Scientist: A glutamate on one helix of the target meets three tyrosines and a lysine from the binder. The target is 7,8-dihydroneopterin aldolase from Bacilli, and the binder is a nanobody, numbered sequentially rather than by an antibody scheme.

Target: MDYIHLNDMEFYGYHGALPEENKLGQRFRLTVSLATDLADAGQTDDLSKTVNYAEVYEMCKRIVEGEAVRLIETVAETIAGTVMTDFAEKVIGVRVVLVKPDPPIHGHYASVAVEIKRGRFS

Starting binder: EVQLVESGGGVVQPGGSLRLSCAASGFTSNRYFMYWYRQAAGIERELIASIDGDGFTGYVDSVKGRFTISRDNSENTMYLQMNSLRAEDTGLYYCARYGTSIGSPSGLYKYWGQGTLVTVSS

A model of the two together, with the target as the first chain:
Amino acid sequence: MDYIHLNDMEFYGYHGALPEENKLGQRFRLTVSLATDLADAGQTDDLSKTVNYAEVYEMCKRIVEGEAVRLIETVAETIAGTVMTDFAEKVIGVRVVLVKPDPPIHGHYASVAVEIKRGRFS
Amino acid sequence: EVQLVESGGGVVQPGGSLRLSCAASGFTSNRYFMYWYRQAAGIERELIASIDGDGFTGYVDSVKGRFTISRDNSENTMYLQMNSLRAEDTGLYYCARYGTSIGSPSGLYKYWGQGTLVTVSS
């Protein structure tokens, strides 16, 4: 299985369950991995046979910087669902990793993240 | 054992400057958001600024351009530089951060300092 990875995209958003998160926001780090067949595009050097990762980036930006929700699970689900709908021609599976690099929760960890997979991602 | 202590408040003329400090102790990590709030007489506490563990900042509109939040993680101290002070900036200034409370099954508790008084008058 071949993959396109958009690694460690950084956005500023207002998602979270705490009023401070919703009012002043925070940084989020996002990795999106697309399961797709790259052989034909790579063998023919044909842009029309691969996924336009700039379009995927802009979609991710609109969602993470858009209307605030309480849970990062909800943000990740929205991203995965949108990928599987809007890029269905070439993408058969998606993995989304969404990170709060500086969560407000005190603990002995560097960050908090969710990871989801949808479609035929393995 | 958890403690937040504000200092640096005082009396200043309009247009003047003050620098507030918030010393934090008893927390297990310095990789977290810290917040400044203020409270004028007869009004609820107002969130005015935030800073994350890497020094990335947020401000409400009423203080943007006049106030600067910063932190020194080696001394576990947060600062608020207040310039171009106005009479409406008068109030009790608090620092705050989240942590876990003993006996809180929801996990999150917001810790407050005792406040430092800022008076802007001629």
């Amino acid at each position: 299985m071949d993959y396109i990875h958009l690694n460690d995209m950084e956005f500023y958003g207002y998602h979270g369950a705490l009023p401070e998160e919703n009012k002043l926001g925070q940084r989020f780090r996002l990795t999106v991995s697309l399961a797709t067949d790259l052989a034909d595009a790579g063998q023919t050097d044909d842009l029309s046979k691969t996924v336009n990762y700039a379009e995927v980036y802009e979609m991710c930006k609109r969602i993470v910087e858009g209307e605030a929700v309480r849970l990062i699970e909800t943000v990740a689900e929205t991203i995965a669902g949108t990928v599987m709908t809007d890029f269905a021609e070439k993408v058969i599976g998606v993995r989304v990793v969404l990170v709060k690099p500086d969560p407000p929760i005190h603990g002995h960890y560097a960050s908090v993240a969710v990871e989801i997979k949808r479609g035929r991602f393995s | 054992e958890v403690q937040l202590v504000e200092s640096g408040g005082g009396v200043v003329q309009p247009g003047g400057s003050l620098r507030l400090s918030c010393a934090a102790s008893g927390f297990t990590s310095n990789r977290y958001f810290m917040y400044w709030y203020r409270q004028a007489a007869g009004i609820e506490r107002e969130l005015i600024a935030s800073i994350d563990g890497d020094g990335f900042t947020g401000y409400v509109d009423s203080v943007k351009g006049r106030f600067t939040i910063s932190r020194d993680n080696s001394e576990n101290t947060m600062y608020l530089q207040m310039n171009s002070l106005r009479a409406e900036d008068t109030g009790l200034y608090y620092c705050a951060r989240y942590g876990t409370s003993i006996g809180s099954p929801s996990g999150l508790y917001k810790y407050w300092g005792q406040g430092t008084l800022v008076t802007v008058s001629s």

What surrounds that glutamate?

Colleague: It is Glu20, flanked by target Leu18 and Leu24. The site also includes Arg27 on a strand and a loop from Pro101 to Ala110. All the structures and binding effects we discuss are computed, not measured.

Scientist: Take binder Ile102→Leu + Tyr109→Ala, two CDR3 positions with no lasting target contact. Is the prediction stronger binding, weaker binding or no change?

Colleague: Essentially no change, so the starting binder remains the parent sequence, the one each mutant is built on and compared with. Neither new side chain engages the target, which probably explains it.

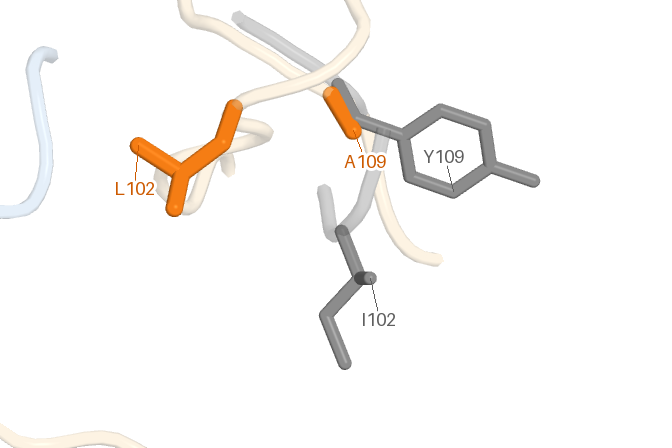
Ile102→Leu + Tyr109→Ala, with the old binder laid onto the new pose, old side chains gray and new ones orange; target residues, blue elsewhere, are too distant to appear. Throughout, dashed lines are the polar contacts of just the one model drawn; the text goes by what most predictions agree on, which may be fewer bonds.

Scientist: Suppose we introduce Gly53→Asp + Phe56→Trp + Thr100→Pro. In CDR2, Gly53 grazes target Asp102 and Phe56 rests against Tyr12 and Arg27, while CDR3's Thr100 brushes His106. What happens?

Colleague: Predicted binding weakens, and the mutant has no reliable pose. Placing an aspartate beside target Asp102 may cause repulsion, but the three effects cannot be separated.

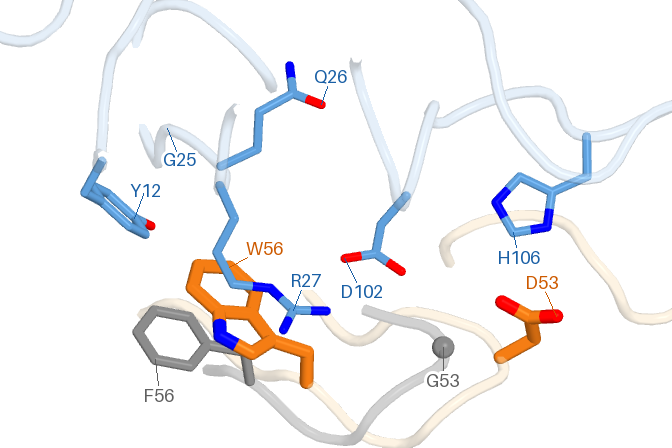
Phe56→Trp + Gly53→Asp with target Tyr12, Arg27 and Asp102.

Scientist: Does Tyr32→Gln + Thr100→Pro reduce binding? Tyr32 in CDR1 has no steady partner, and Thr100 only skims target His106.

Colleague: No, predicted binding increases, and this becomes the parent sequence. Gln32 hydrogen-bonds to the backbone of target Pro103 and Ile105 and lies against Pro104, while Pro100 packs against His106. Binder Thr28 gains a backbone hydrogen bond to His108, and binder Leu108 meets Pro104. A flexible amide plausibly suits this loop's exposed backbone, and proline may steady CDR3, though neither earns the credit alone.

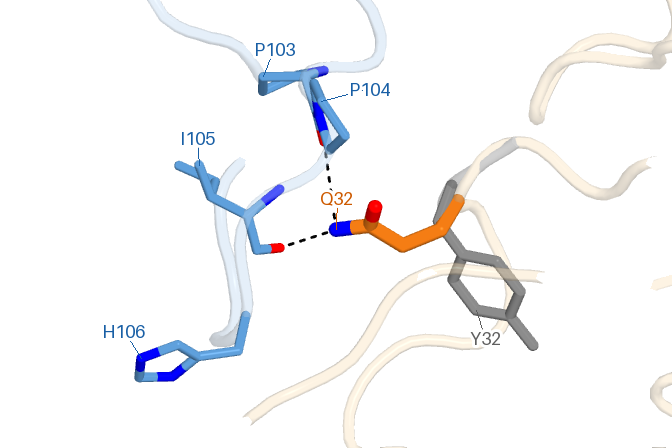
Tyr32→Gln with target Pro103, Pro104, Ile105 and His106.

Scientist: Give me a verdict on Asp52→Ala + Tyr59→Phe in CDR2. Asp52 forms a salt bridge with target Arg27 but presses against the like-charged Asp102, and Tyr59 brushes Leu24.

Colleague: Neutral, as predicted, so neither is kept. Ala52 still contacts Asp102, and Phe59 still brushes Leu24. Binder Gln32 loses its hold on Pro103 and Pro104, and binder Ser50 leaves Leu24. Relief from repulsion may offset these losses and the missing salt bridge.

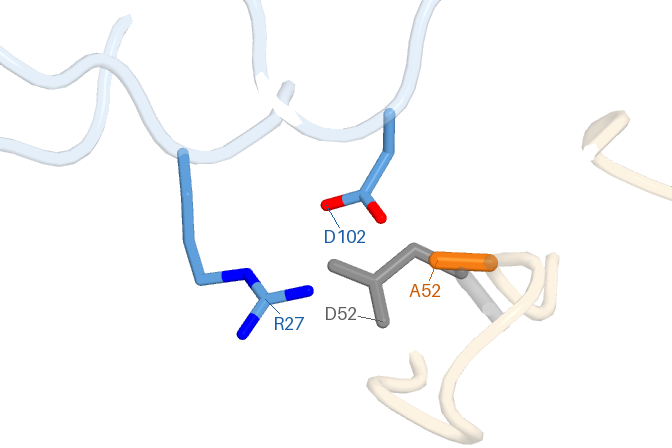
Asp52→Ala with target Arg27 and Asp102.

Scientist: In CDR1, Phe33 lies against target Gln26 and Asp102, and in CDR3, Lys110 pairs with Glu20. Is Phe33→Ile + Lys110→Leu stronger, weaker or unchanged?

Colleague: Far weaker in the prediction. Ile33 contacts target Pro104 instead, and Leu110 hardly reaches Glu20. Binder Gln32 also loses its bond to Pro103, and Leu108 its packing on Pro104. Removing both an aromatic face and the glutamate's charge partner is the likely cost.

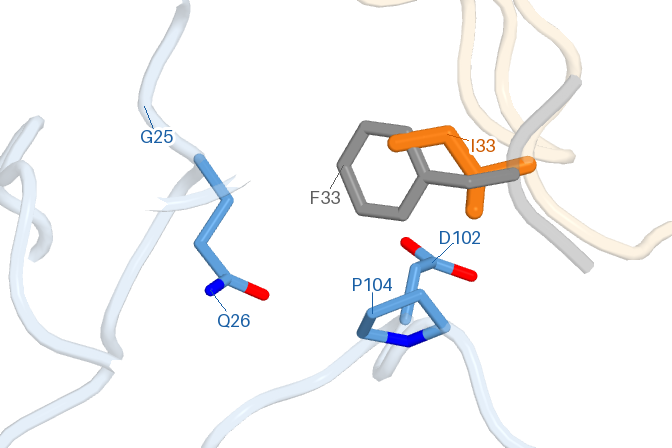
Phe33→Ile with target Gln26, Asp102 and Pro104.

Scientist: What would happen with Tyr35→Asp + Leu108→Phe? Tyr35 in CDR1 leans on target Glu20, and Leu108 in CDR3 on Pro104.

Colleague: Binding is expected to weaken greatly. No dependable pose emerges, but aspartate could repel Glu20, and phenylalanine may be too bulky beside Pro104.

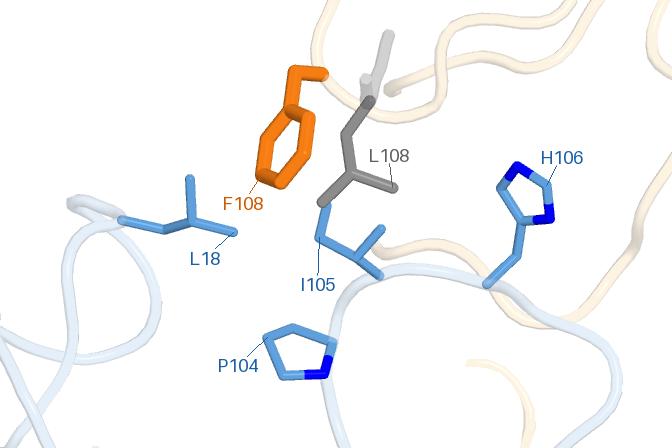
Leu108→Phe with target Leu18, Pro104 and Ile105.

Scientist: Does Gln32→Tyr + Phe33→Lys + Phe56→Gly reduce binding? Gln32 holds the target loop's backbone, Phe33 contacts Gln26 and Asp102, and Phe56 covers Arg27.

Colleague: Yes, predicted binding falls sharply, and the binder's placement becomes uncertain. Losing two packing rings along with the glutamine's hydrogen bonds probably removes too much support.

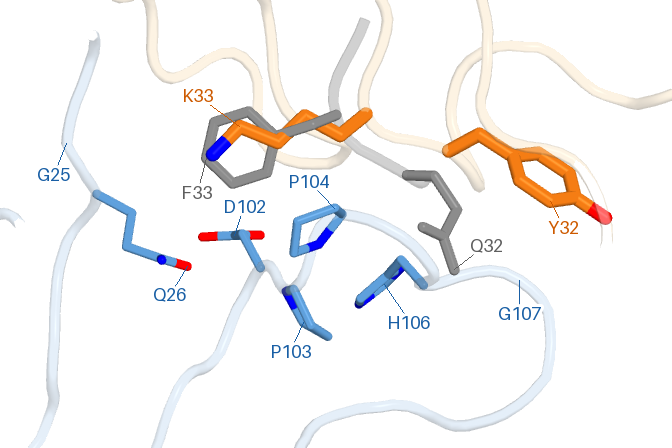
Gln32→Tyr + Phe33→Lys with target Gln26, Asp102, Pro103 and Pro104.

Scientist: How would you sum up Asp52→Leu + Leu108→Val? Asp52 sits by target Arg27 and Asp102, and Leu108 against Pro104.

Colleague: Decline, and a large predicted one, with no trustworthy pose. Alanine is tolerated at binder position 52, so the lost salt bridge alone is an unlikely explanation. Leucine may crowd that spot, or valine may fall short of Pro104.

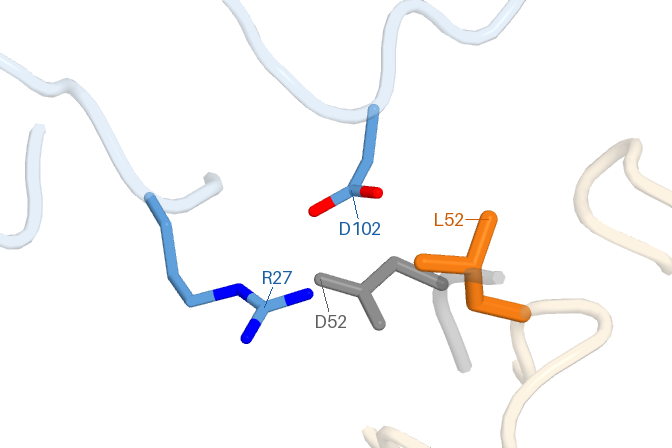
Asp52→Leu with target Arg27 and Asp102.

Scientist: Sort Arg31→Lys + Gln32→Tyr + Asp52→Ile as stronger, weaker or unchanged. In the parent sequence, CDR1's Arg31 grazes target Asp102, Gln32 bonds to Pro103 and Ile105, and Asp52 pairs with Arg27.

Colleague: Much weaker, by prediction, and the contacts cannot be assigned. Giving up the glutamine's bonds while putting a branched hydrophobic group between two target charges may be responsible.

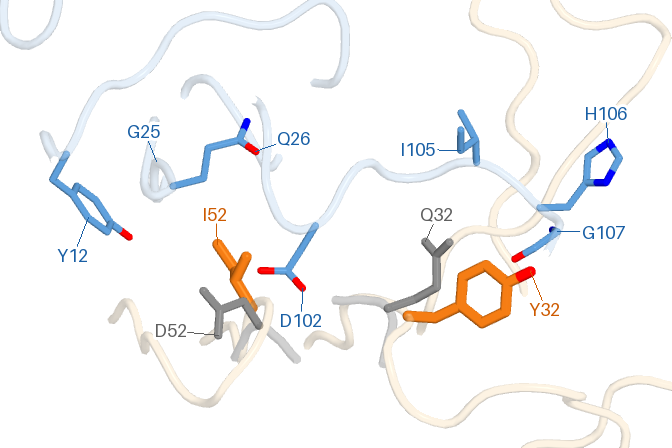
Gln32→Tyr + Asp52→Ile, with the mutant laid onto the earlier design's pose, beside target Gln26, Asp102 and Ile105.

Scientist: Suppose we make Gly58→Ser + Tyr98→Glu. Gly58 in CDR2 skims target Tyr12 and Leu24, while Tyr98 in CDR3 packs against Leu18 and Glu20 and hydrogen-bonds to the latter.

Colleague: Computed binding drops steeply, leaving no convincing pose. I suspect the exchange of a hydrogen-bonding ring for a negative charge beside Glu20, although the serine could contribute.

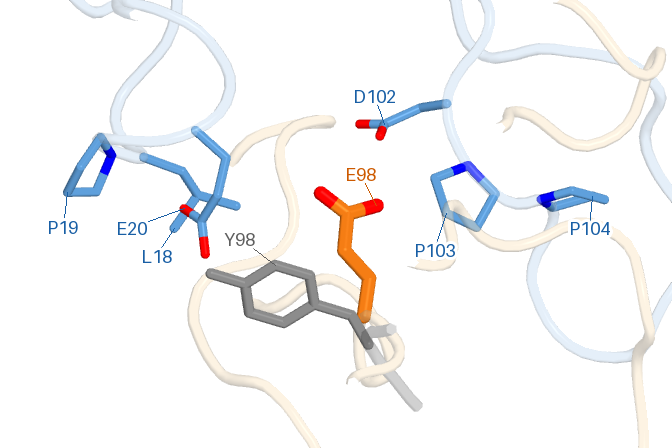
Tyr98→Glu with target Leu18, Glu20 and Pro104.

Scientist: Does Gly58→Ala + Tyr59→Phe + Tyr109→Glu reduce binding? Gly58 and Tyr59 lightly touch target Leu24, and binder Tyr109 has no regular partner.

Colleague: No, it raises predicted binding, and all three enter the parent sequence. Ala58 now packs against Leu24, while binder Ser50 loses that contact. Phe59 stays marginal and Glu109 unengaged. A methyl group suits a leucine surface, but that contact alone does not establish the source of the gain.

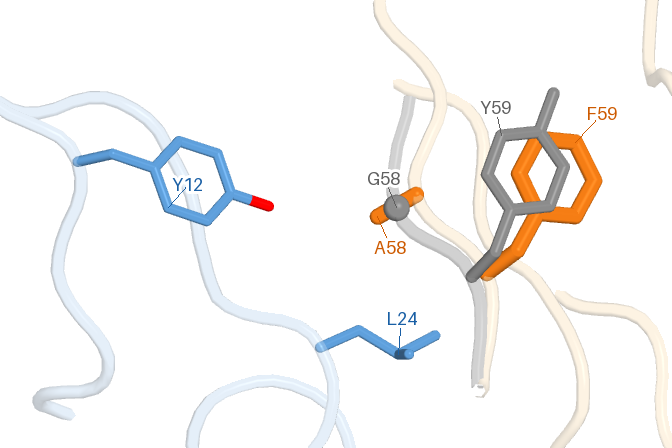
Gly58→Ala + Tyr59→Phe with target Tyr12 and Leu24.

Scientist: A verdict on Ser29→Gln + Tyr35→His + Gly53→Val? Ser29 in CDR1 brushes target Gly107 and His108, Tyr35 rests on Glu20, and Gly53 grazes Asp102.

Colleague: Decline, predicted to be severe. Gln29 bonds to the Gly107 backbone, His35 stays against Glu20, and Val53 meets Asp102, but binder Thr28 loses its backbone bond to His108. The larger residues at 29 and 53 may disturb the fit, or histidine may replace tyrosine poorly.

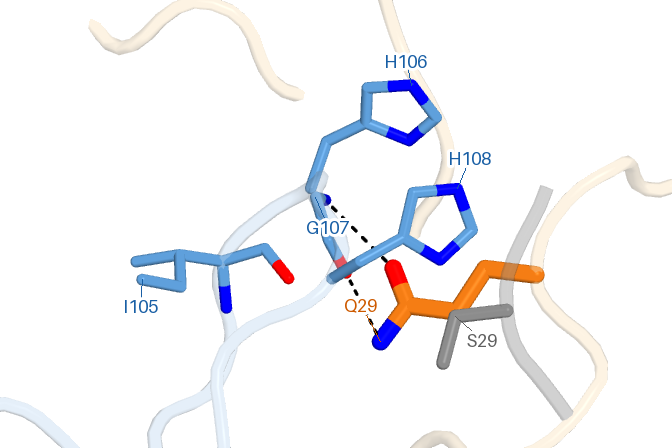
Ser29→Gln with target His106, Gly107 and His108.

Scientist: Where does Asp52→Ala + Gly53→Ser belong: stronger, weaker or unchanged? Both old residues sit near target Asp102, and Asp52 bridges to Arg27.

Colleague: Stronger in the prediction, and both join the parent sequence. Ala52 and Ser53 touch the target only lightly, and Ala58 eases off Leu24. In CDR1, Phe27 gains packing on target His106, and Ser29 settles against Gly107 and bonds to its backbone. Removing a charge near Asp102 may let the binder reseat. Since the earlier Ala52 mutant is neutral, the serine or the changed parent sequence probably matters too.

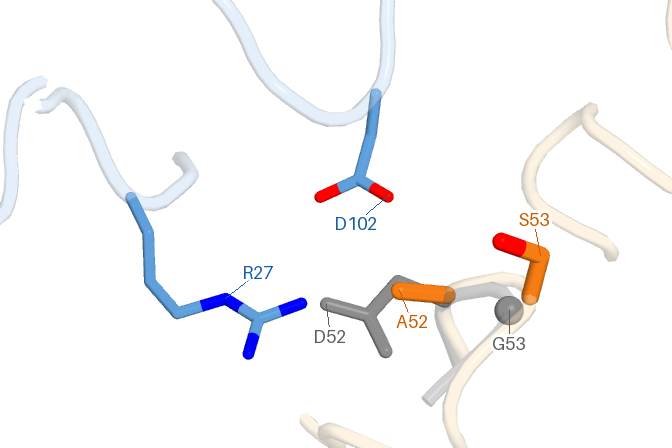
Asp52→Ala + Gly53→Ser with target Arg27 and Asp102.

Scientist: Binder Phe27 and Pro100 both lie against target His106. What would Phe27→Ser + Pro100→Leu do?

Colleague: It would weaken binding, according to the prediction. Neither replacement keeps a steady contact. Binder Thr28 loses its hydrogen bonds to His106 and His108, and Ser29 its packing on Gly107. The two old rings may help hold CDR1 along the target loop.

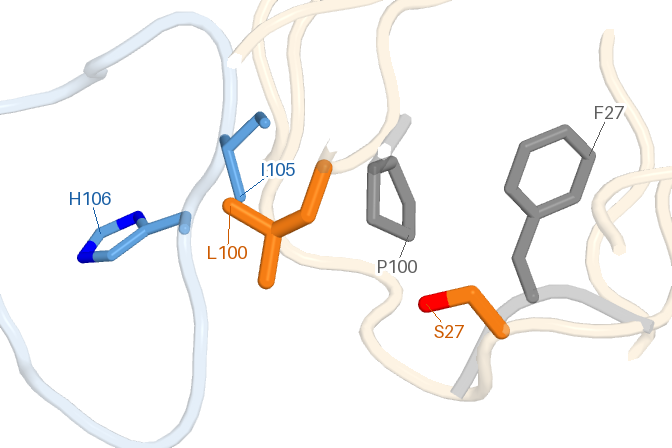
Pro100→Leu + Phe27→Ser with target Ile105 and His106.

Scientist: Does Phe59→Tyr + Ile102→Leu reduce binding? Phe59 just reaches target Leu24, and binder Ile102 has no lasting contact.

Colleague: No, predicted binding holds, and the parent sequence stays. Both positions remain peripheral, probably explaining the tolerance. Binder Phe27 and Thr28 lose contacts with His106 at no evident cost, so those contacts seem dispensable here.

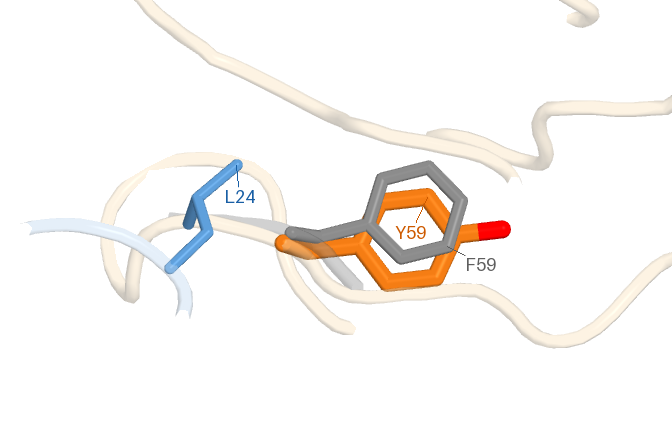
Phe59→Tyr with target Leu24.

Scientist: Describe Ala52→Asp + Ser104→Asp. Ala52 skims target Arg27 and Asp102, and Ser104 in CDR3 has no steady partner.

Colleague: Decline, a large one as modelled. Asp52 regains the Arg27 salt bridge but again lies near Asp102, and binder Asp104 brushes His106. Binder Gln32 and Ser53 gain hydrogen bonds, while Phe27, Thr28 and Ser29 lose contacts with His106 and Gly107. Extra negative charge may unsettle the fit, though the contacts do not explain so large a drop.

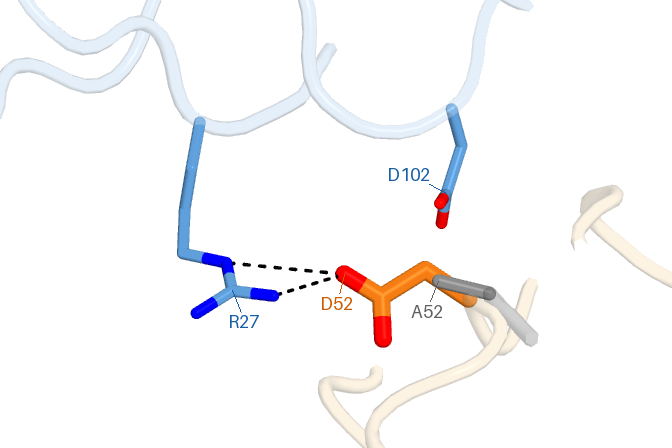
Ala52→Asp with target Arg27 and Asp102.

Scientist: And Ala52→Asp + Pro100→Thr, changing that same alanine and the proline against target His106: stronger, weaker or unchanged?

Colleague: Predicted to be weaker. Asp52 again meets both target charges, and Thr100 packs against and bonds to His106. Binder Arg31 and Ser53 gain polar contacts with Asp102, but Phe27 leaves His106 and Gln32 loses a bond to target Tyr109. Repulsion or a looser CDR3 may outweigh the added bonds.

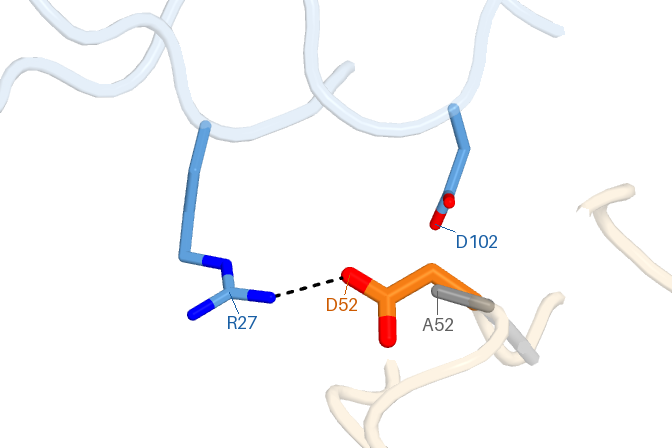
Ala52→Asp beside target Arg27 and Asp102.

Scientist: Suppose we introduce Thr28→Asp + Ala58→Arg. Thr28 hydrogen-bonds to target His106 and, through its backbone, His108. Ala58 now only grazes Tyr12 and Leu24.

Colleague: Binding is expected to weaken. Arg58 bonds to target Tyr14 and the Leu24 backbone, while Asp28 keeps only the His108 bond. Binder Phe27 loses His106, and Gln32 loses target Tyr109. The new CDR2 bonds apparently fail to compensate for a poorer CDR1 fit.

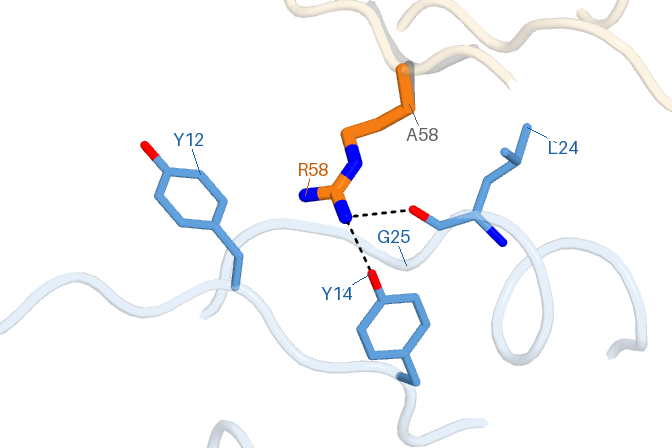
Ala58→Arg with target Tyr12, Tyr14 and Leu24.

Scientist: Which design comes out best overall?

Colleague: The one carrying Tyr32→Gln + Asp52→Ala + Gly53→Ser + Gly58→Ala + Tyr59→Phe + Thr100→Pro + Tyr109→Glu. Its predicted binding is far better than the starting binder's, and its interface is modelled with confidence.

Final binder: EVQLVESGGGVVQPGGSLRLSCAASGFTSNRQFMYWYRQAAGIERELIASIASDGFTAFVDSVKGRFTISRDNSENTMYLQMNSLRAEDTGLYYCARYGPSIGSPSGLEKYWGQGTLVTVSS

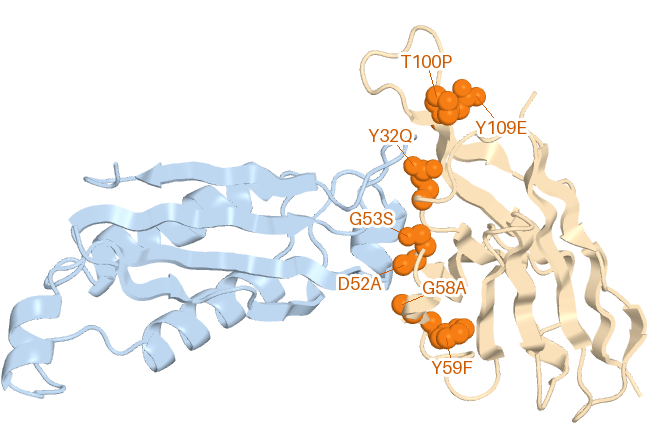
The whole final complex, with the target pale blue, the binder pale orange and side chains that differ from the start as orange spheres.

Scientist: So what does this target want from a binder?

Colleague: The predictions favor surrounding target Glu20 with tyrosines at binder positions 35, 37 and 98 and a lysine at 110. Binder Leu47 and Leu108 cover the hydrophobic target residues Leu24, Leu18 and Pro104. Aromatic rings at 33 and 56 rest on target Gln26 and Arg27, and binder Asp54 supplies a salt bridge to Arg27.

Along the target loop, they favor hydrogen bonding from binder Thr28, Ser29, Arg31 and Gln32, with Pro100 against His106. Near target Asp102, small uncharged residues at 52 and 53 fare best. They disfavor acids facing Glu20, bulky hydrophobic residues at 52 or 53, and removal of the packing rings. Because every mutant combines substitutions, each single-position preference remains an inference.